# Designing a helical minibinder against a DUF6950 domain

The target is a DUF6950 domain-containing protein from Alteromonadales, and the binder is an 88-residue helical minibinder. Every structure here, and every gain, loss or lack of change, is a computed estimate, not a laboratory measurement.

Target sequence: MRKINWATALTRLILDNMDRPFEWGKFDCCLFAADAVQLITGQDYAAPFRGTYTTQLGAARSLKRYGAGTIQATLNAQLGPPHEVGYLSDGDLCLVETDQGDTAAIFQSNAIWTPGPTGLLPIHTPPKAVWRL

Starting design: SKEALKKILKNEELNLSFALKLFQSLANLGVDGKILKAAAKKLEVLQKEGVSLEEQKETIKKYFPKKYHKEIDKQWKKFEKEVEKRLQ

The predicted pose of the binder on its target:
Amino acid sequence: MRKINWATALTRLILDNMDRPFEWGKFDCCLFAADAVQLITGQDYAAPFRGTYTTQLGAARSLKRYGAGTIQATLNAQLGPPHEVGYLSDGDLCLVETDQGDTAAIFQSNAIWTPGPTGLLPIHTPPKAVWRL
Amino acid sequence: SKEALKKILKNEELNLSFALKLFQSLANLGVDGKILKAAAKKLEVLQKEGVSLEEQKETIKKYFPKKYHKEIDKQWKKFEKEVEKRLQ
């Protein structure tokens, strides 16, 4: 069940963080996507992981210890299997395969958003999995 | 009417939707996130004051090199059409 003002809140989250660079354990693909999901649904799927890592290796260890081993397996456990959708819609949680590995992101305003090295990046690669919240 | 226009120009949902579309288009052209954030903060102030769309556009254009001004003009033209539609 979505919060009443979720679309405005999500848009503000993206605009407020346009200059915020990727940082493991604080503002990474999983935590940004979790912040977005929390704004939309009120639930924080990343609660078990917050404060548990500060590096890429630490993130992988956290997924094994507190999650289901991988980003997709953890999302499946938290949100159920990916949804079959005919098109992307604002607020969709996306998993995108990149050369950096699986990347969690959020669809808003005809782009898929995730933290990049110098700020939020709009991704245009089709997602491999979608959860409609 | 003048009051109807001012109310529309202060509409938060409309303004945030437009702001994201604008700054997404500029991000796609390679504009740095720090410039986008600074311009977004200024745009929010102008929107809360309800200044004219022309004043908003000309003020925001000052944050960006001239090569981006055509895209900015295009985005404000689309927004002007949306505002006109809501006035009807």

The starting design lays its helices 2 and 3 against the target. In the model, helix 2 supplies a greasy centre: the binder's Leu20 sits among the target's Thr11, Ile14, Ser109 and Trp113, with Gln24 on Ala111 and Trp113, Ala27 on Pro122, and Leu16 on Arg12. Around it lie polar contacts. The binder's Glu12 and Glu44 form salt bridges with the target's Arg12, and Asn28 hydrogen-bonds to His124. On helix 3, Leu36 rests on Met18, while Lys37 pairs with Asp19 and hydrogen-bonds to the backbone of Asp16. This design is the first "current lead", and each variant is compared with whichever lead stands at the time.

## 1. Leu20Ile, Lys21Asn, Asn28Met

Q: What happens when three helix 2 residues of the current lead change together, by the mutations Leu20Ile, Lys21Asn and Asn28Met?

A: The variant is expected to be a much weaker binder, so the lead stays as it was. Leu20 had filled the central pocket, Lys21 had only grazed the target's Ser109, and Asn28 had bonded to His124. The model offers no trustworthy placement for the replacements. One possible reason is that isoleucine, though equal in size to leucine, has a different shape in a tightly packed spot.

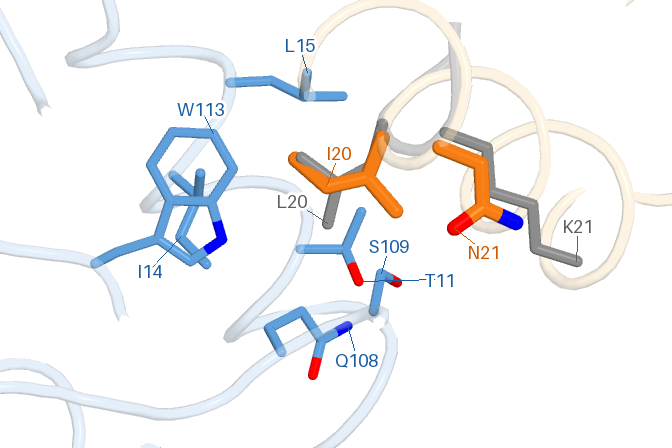
Leu20Ile and Lys21Asn near the target's Ile14, Ser109 and Trp113, with the old side chains gray, the new ones orange and the target's residues blue. Throughout, dashed lines are the polar contacts of just the one model drawn; the text counts only contacts that most of the models share.

## 2. Ala27Tyr, Gly33His, Lys34Tyr

Q: How does the lead respond to bulkier side chains, through Ala27Tyr on helix 2 and Gly33His and Lys34Tyr on helix 3?

A: Predicted affinity falls sharply, and the lead is kept. Ala27 had packed on the target's Pro122, while Gly33 and Lys34 made only light contact near Met18 and Asp19. Where the new rings would settle is unclear from the model. Tyrosine is far larger than alanine, so crowding at position 27 may contribute, but the three mutations cannot be separated.

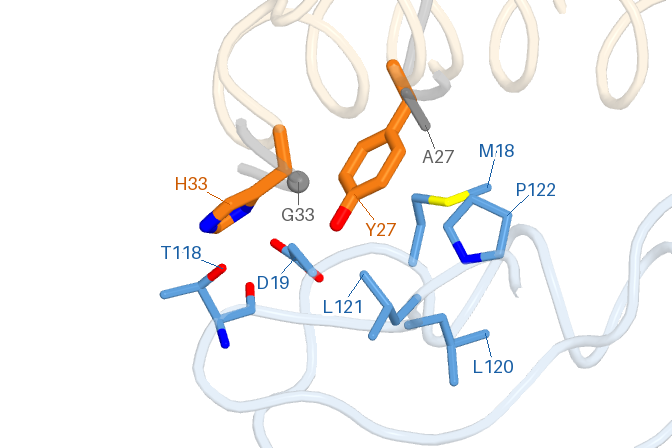
Gly33His and Ala27Tyr near the target's Met18, Asp19, Thr118 and Pro122.

## 3. Leu16Tyr, Lys37Gln, Glu44Trp

Q: What if Leu16Tyr on helix 2 is combined with Lys37Gln and Glu44Trp on helix 3?

A: This combination is predicted to be severely damaging; the current lead does not change. Before it, Leu16 lay on the target's Arg12, Glu44 formed a salt bridge with that same arginine, and Lys37 paired with Asp19. The new contacts cannot be read with confidence. Glutamine and tryptophan carry no charge, so the loss of ionic pairing is a plausible part of the cost.

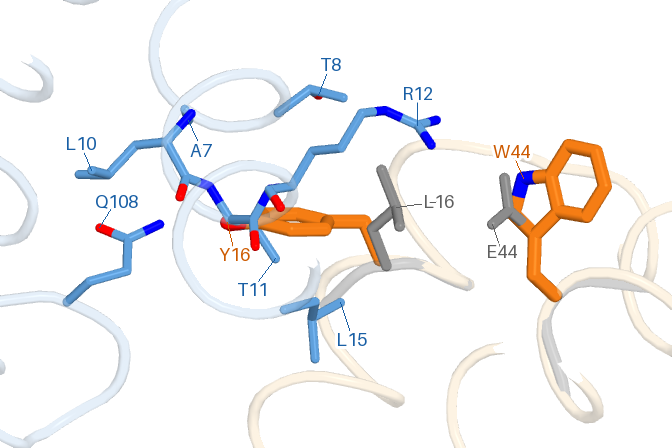
Leu16Tyr and Glu44Trp, laid onto the earlier design's pose, near the target's Thr8, Thr11, Arg12 and Leu15.

## 4. Leu16Ile, Leu20Trp, Lys37Glu

Q: Can the lead take Leu16Ile and Leu20Trp on helix 2 along with Lys37Glu on helix 3?

A: It is expected to bind much more weakly with them, and none is carried forward. Leu20 had occupied the central pocket, Leu16 had covered Arg12, and Lys37 had sat beside the target's Asp16 and Asp19. The modelled interface is too uncertain to show what replaces these contacts. Glutamate would bring a negative charge towards two aspartates, where repulsion is likely.

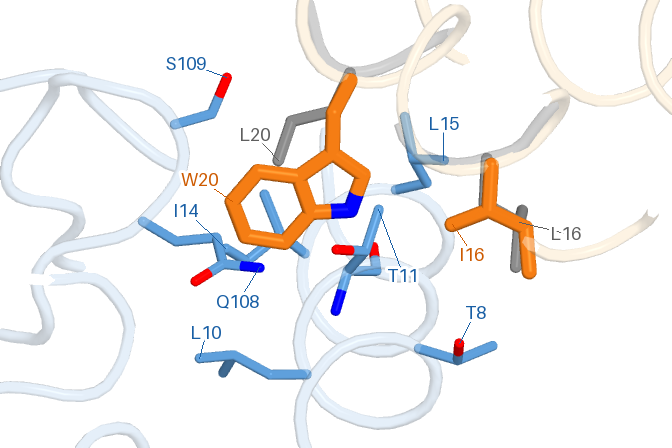
Leu20Trp and Leu16Ile, laid onto the earlier design's pose, near the target's Thr11, Ile14, Leu15 and Ser109.

## 5. Leu16Ala

Q: What does the single mutation Leu16Ala, on helix 2, do to the current lead?

A: Alone, it is predicted to be damaging, so Leu16 remains. That leucine had packed on the target's Arg12; no dependable contact can be assigned to the alanine. Alanine is much smaller, and the likely cost in this setting is lost coverage of the arginine. With only one mutation, the predicted drop belongs to this position.

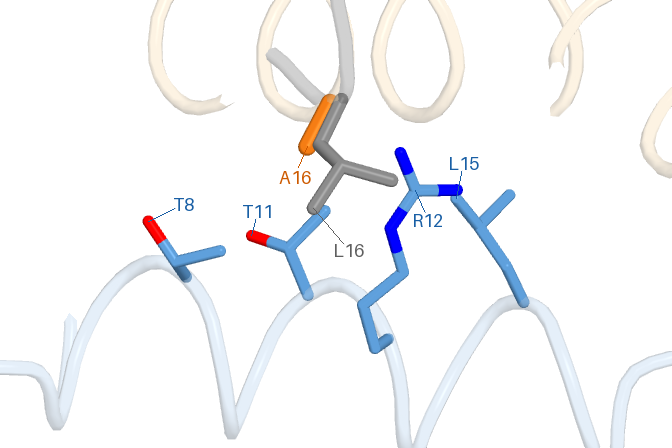
Leu16Ala near the target's Thr8, Thr11, Arg12 and Leu15.

## 6. Leu20Val, Asn28Gln, Leu36Met

Q: How do three fairly conservative mutations fare together: Leu20Val and Asn28Gln on helix 2, and Leu36Met on helix 3?

A: Predicted affinity drops by a large margin, and the lead stands. Leu20 had touched Thr11, Ile14, Ser109 and Trp113 of the target, Asn28 had bonded to His124, and Leu36 had rested on Met18. None of the new side chains is reliably placed. Valine is smaller than leucine and may underfill the centre, though the other two mutations could share the blame.

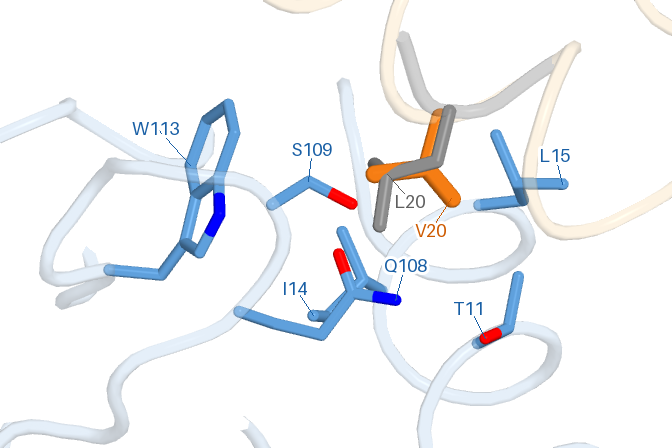
Leu20Val near the target's Ile14, Leu15, Ser109 and Trp113.

## 7. Glu13Asp, Lys21Arg, Leu36Asn

Q: What follows from Glu13Asp and Lys21Arg on helix 2, joined by Leu36Asn on helix 3?

A: The variant is expected to be a far weaker binder, leaving the lead unchanged. Glu13 and Lys21 had made only slight contact, with the target's Thr8 and Ser109, and both mutations preserve charge. Leu36 had packed on Met18. The new arrangement is unresolved, but polar asparagine seems a poor match for the greasy methionine.

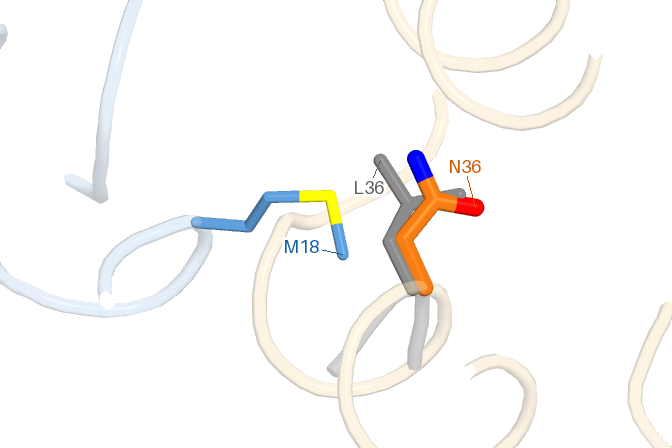
Leu36Asn near the target's Met18.

## 8. Leu16Ile, Asp32Thr, Lys37Asp

Q: What is the effect of Leu16Ile on helix 2, Asp32Thr in the loop and Lys37Asp on helix 3?

A: Together they are predicted to be strongly damaging, so all three are dropped. Lys37 had made the richest polar contacts, with the target's Asp16 and Asp19; Leu16 had covered Arg12, and Asp32 had brushed Thr118. The model does not settle on new contacts. An aspartate at 37 would face like charges on the target, which probably hurts.

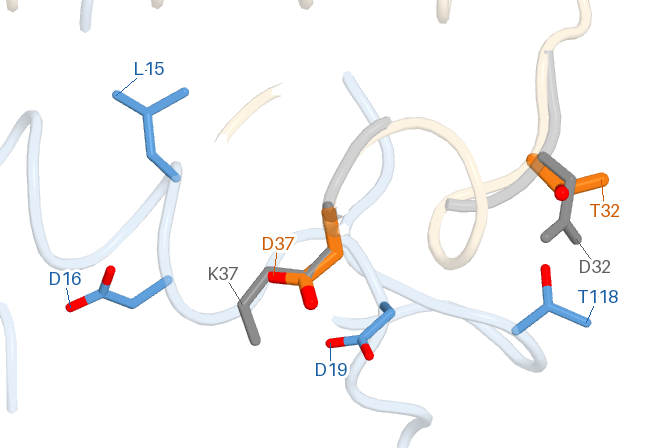
Lys37Asp and Asp32Thr, laid onto the earlier design's pose, near the target's Leu15, Asp16, Asp19 and Thr118.

## 9. Glu12Met, Ala19Gly, Gln24Arg

Q: How does helix 2 cope with Glu12Met, Ala19Gly and Gln24Arg at once?

A: Badly, by the model's estimate: predicted affinity falls heavily and the lead is retained. Glu12 had formed a salt bridge with the target's Arg12, Ala19 had lightly met Leu15, and Gln24 had packed on Ala111 and Trp113. No replacement contact is clear. Arginine is larger than glutamine and charged, which may not suit the space beside Trp113.

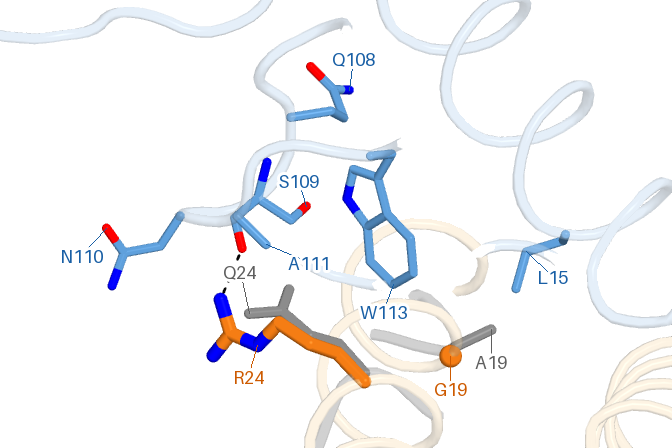
Gln24Arg and Ala19Gly near the target's Leu15, Ser109, Ala111 and Trp113.

## 10. Glu13Ile, Ala19Val, Glu44Arg

Q: What do Glu13Ile and Ala19Val on helix 2 do in company with Glu44Arg on helix 3?

A: The trio is expected to weaken binding greatly, and the lead carries on without it. Glu13 and Ala19 had been marginal contacts, near the target's Thr8 and Leu15, whereas Glu44 had a salt bridge with Arg12. The new positions are uncertain. Glu44Arg sets one positive charge towards another, so repulsion is a reasonable suspicion.

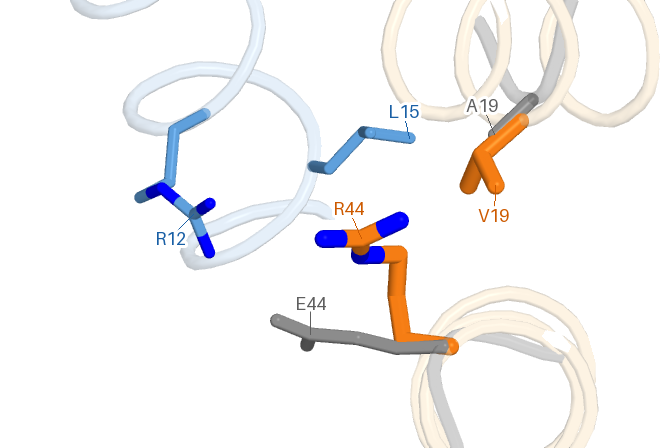
Glu44Arg and Ala19Val, laid onto the earlier design's pose, near the target's Arg12 and Leu15.

## 11. Lys21His, Asn28Glu, Lys34Tyr

Q: Does the lead accommodate Lys21His and Asn28Glu on helix 2 with Lys34Tyr on helix 3?

A: It is predicted to become a much weaker binder, so these mutations go no further. Asn28 had hydrogen-bonded to the target's His124; Lys21 and Lys34 had only skimmed Ser109 and Asp19. The model cannot say where the new groups go, and the earlier contacts are too modest to explain so large a drop.

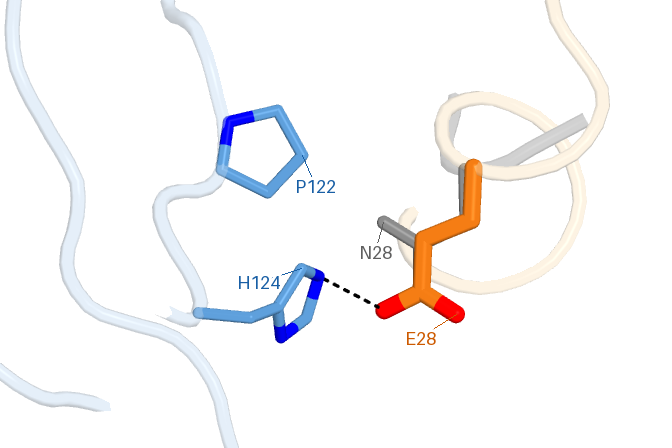
Asn28Glu near the target's Pro122 and His124.

## 12. Glu12Tyr, Leu20Phe, Gly33His

Q: What if Glu12Tyr and Leu20Phe on helix 2 are paired with Gly33His on helix 3?

A: A large loss of affinity is predicted, and the lead holds. Glu12 had paired with the target's Arg12, Leu20 had filled the centre, and Gly33 had lightly approached Met18 and Asp19. The replacements have no settled contacts. Phenylalanine is bigger than leucine and may overfill the pocket, but its share of the loss cannot be isolated.

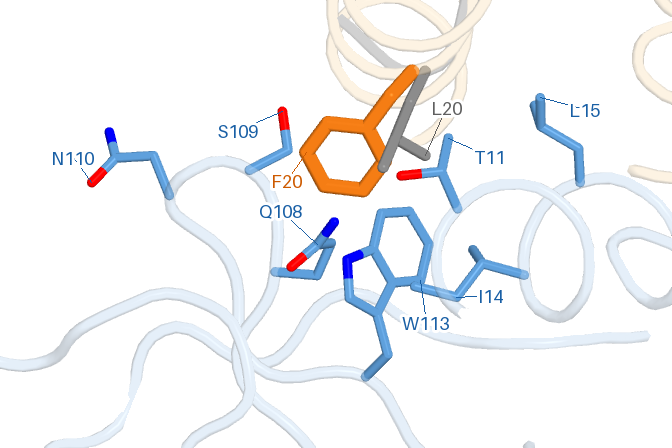
Leu20Phe, laid onto the earlier design's pose, near the target's Thr11, Ile14, Ser109 and Trp113.

## 13. Asp32Ser, Ile35Thr, Lys37Arg

Q: What changes with Asp32Ser in the loop and Ile35Thr and Lys37Arg on helix 3?

A: This variant is expected to be a stronger binder, and all three mutations enter the current lead. Arg37 keeps its predecessor's hydrogen bond to the backbone of the target's Asp16 and its packing on Asp16 and Asp19, while the salt bridge moves from Asp19 to Asp16. Arginine's retained positive charge suits this acidic patch. Ser32 loses a slight touch on Thr118, and position 35 has no steady target contact before or after. Which mutation brings the gain is unknown.

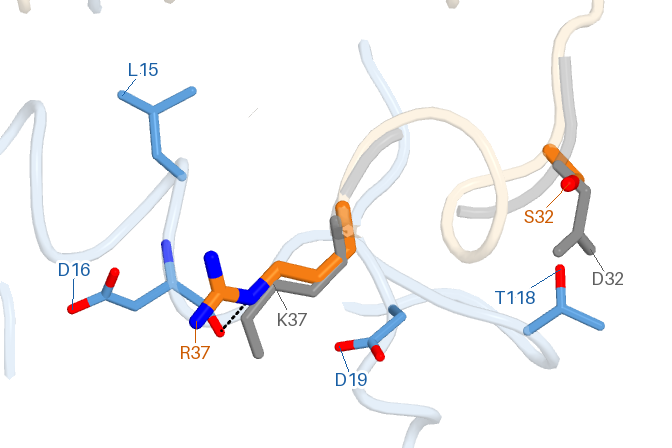
Lys37Arg and Asp32Ser near the target's Leu15, Asp16, Asp19 and Thr118.

## 14. Glu13Val, Asn28Arg, Lys34Glu

Q: How does the updated lead take Glu13Val and Asn28Arg on helix 2 and Lys34Glu on helix 3?

A: Predicted affinity falls a long way, so the lead remains the one carrying Ser32, Thr35 and Arg37. Asn28 had bonded to the target's His124, with Glu13 and Lys34 in slight contact with Thr8 and Asp19. The new contacts are not resolved. Lys34Glu puts a negative charge near Asp19, a likely but unproven source of trouble.

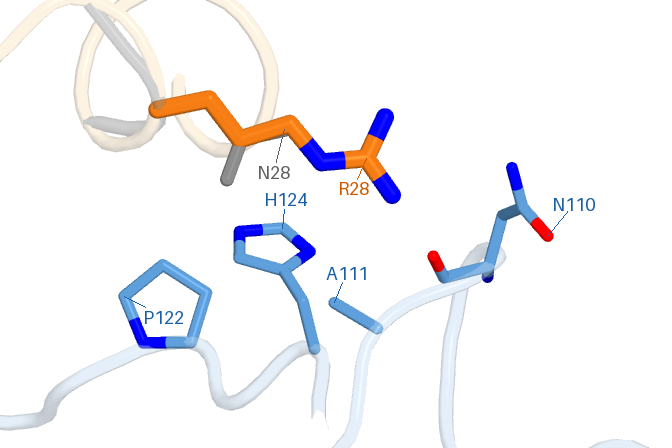
Asn28Arg, laid onto the earlier design's pose, near the target's Ala111, Pro122 and His124.

## 15. Glu12His

Q: What does Glu12His, a lone mutation on helix 2, do?

A: It is predicted to be damaging, and Glu12 is kept. The glutamate had formed a salt bridge with the target's Arg12; the histidine makes only faint contact with Thr8 and Arg12. Histidine lacks the negative charge that attracted the arginine, which probably accounts for the loss in this lead.

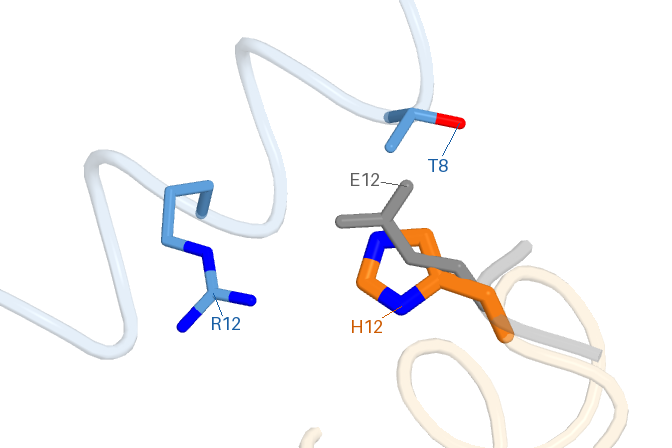
Glu12His near the target's Thr8 and Arg12.

## 16. Gly33Ser, Arg37Lys, Lys41Arg

Q: What happens on helix 3 when Gly33Ser, Arg37Lys and Lys41Arg are introduced together?

A: The variant is expected to be a much weaker binder, so Arg37 stays in the lead. Lys37 hydrogen-bonds to the backbone of the target's Leu15 and Asp16 and packs on Asp19, but the salt bridge to Asp16 is gone. Ser33 gains packing on Asp19, and position 41 has no steady contact either way. Elsewhere, Leu20 loses Leu15 and Ala27 loses Pro122. The missing ionic pair and packing fit the decline, without showing which mutation causes it.

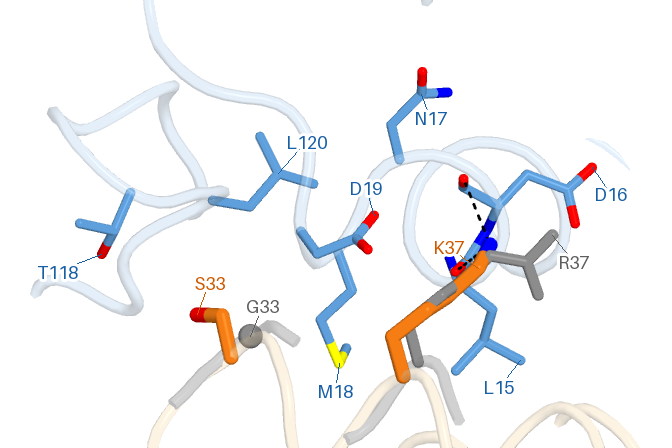
Arg37Lys and Gly33Ser near the target's Leu15, Asp16, Met18 and Asp19.

## 17. Gln24Val

Q: What is the consequence of Gln24Val alone, at the middle of helix 2?

A: The mutation is predicted to be advantageous and joins the current lead. Gln24 had packed on the target's Ala111 and Trp113; Val24 keeps only Trp113, and nearby Ala27 loses Pro122. The contact list thus shrinks while the prediction improves, so contacts alone do not explain it. A smaller side chain may simply fit better here.

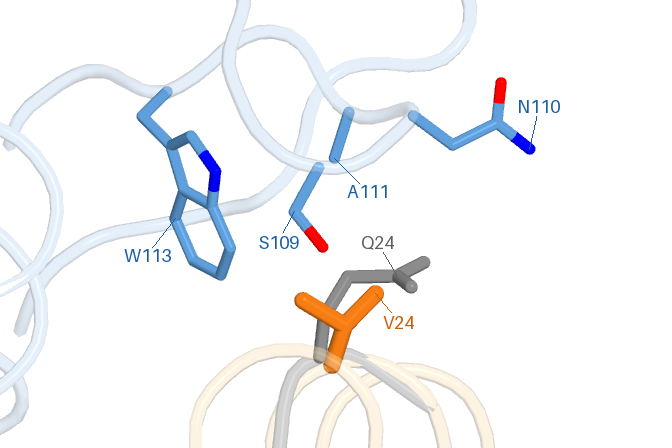
Gln24Val near the target's Ser109, Asn110, Ala111 and Trp113.

## 18. Leu16Ala, Val24Ser, Leu36Phe

Q: How does the lead respond to Leu16Ala and Val24Ser on helix 2 with Leu36Phe on helix 3?

A: Predicted affinity rises strongly, and all three mutations are adopted. Ser24 hydrogen-bonds to the backbone of the target's Ser109 and packs on Ser109 and Trp113. Phe36 still packs on Met18, while Ala16 only lightly meets Thr11 and Leu15. Ala19 gains Leu15, and Phe23 and Ala27 gain Trp113. In exchange, Glu12 loses its salt bridge to Arg12, Asn28 its bond to His124, and Arg37 its packing on Asp16. The closer fit around Trp113 may outweigh those losses, but the credit cannot be divided. Leu16Ala was unfavorable alone in the starting design, so its effect may depend on context.

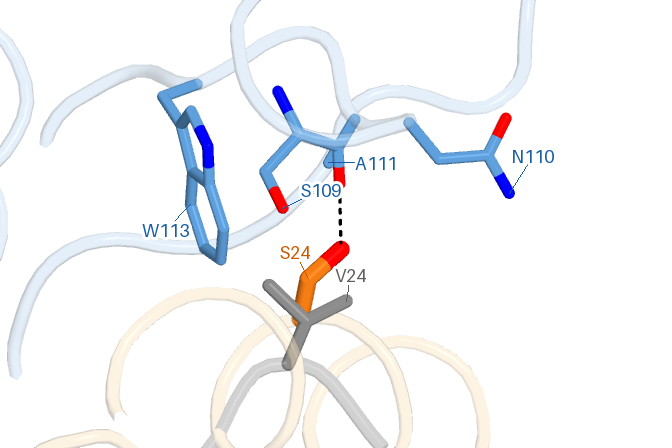
Val24Ser near the target's Ser109, Asn110, Ala111 and Trp113.

## The resulting design

The overall best design is this last variant. Relative to the start it carries Leu16Ala, Gln24Ser, Asp32Ser, Ile35Thr, Leu36Phe and Lys37Arg, and it is predicted to be a far stronger binder.

Final design: SKEALKKILKNEELNASFALKLFSSLANLGVSGKTFRAAAKKLEVLQKEGVSLEEQKETIKKYFPKKYHKEIDKQWKKFEKEVEKRLQ

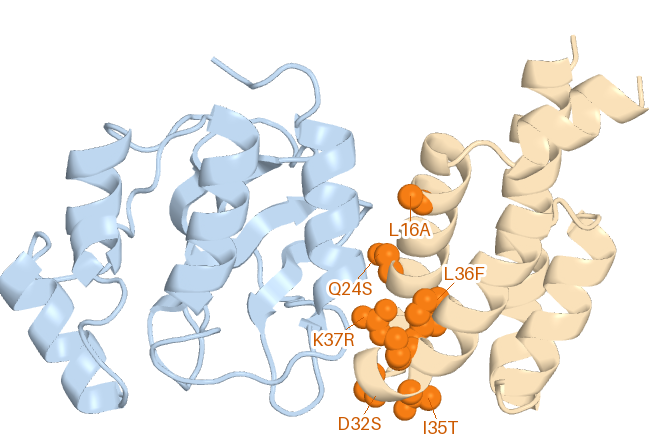
The whole final complex, with the target pale blue, the binder pale orange and the side chains that differ from the start shown as orange spheres.

## What this target wants from a binder

The predictions favor a compact, mostly greasy helix 2 against the target's Thr11, Ile14, Leu15, Ser109 and Trp113. Leucine at position 20 anchors it: isoleucine, valine, phenylalanine and tryptophan all appear in much weaker variants, though always with other mutations. Small residues seem to suit the neighbouring positions. Ala19 and Ala27 pack closely in the final model, and at 24 valine helps alone while serine belongs to the strongest combination. Phe23, never varied, packs on Met18 and Trp113.

On helix 3, position 37 calls for a positive charge near Asp16 and Asp19. Arginine is the favored choice, while neutral or negative replacements appear only in poor combinations. Position 36 favors a greasy side chain on Met18, with phenylalanine in the best design; methionine's poor showing came in a mixed variant. Lys34 contributes a backbone-to-backbone hydrogen bond with Thr118, and Ala40 also packs on Met18.

The predictions advise against negative charge at 37, and against bulk at 27, though that evidence comes from one combined variant. The polar rim is less certain. Replacing Glu12 with histidine is unfavorable in an earlier lead, yet the final model does without the salt bridge from Glu12 to Arg12 and the hydrogen bond from Asn28 to His124. Those contacts may help in some settings, but the well-packed centre appears to matter more.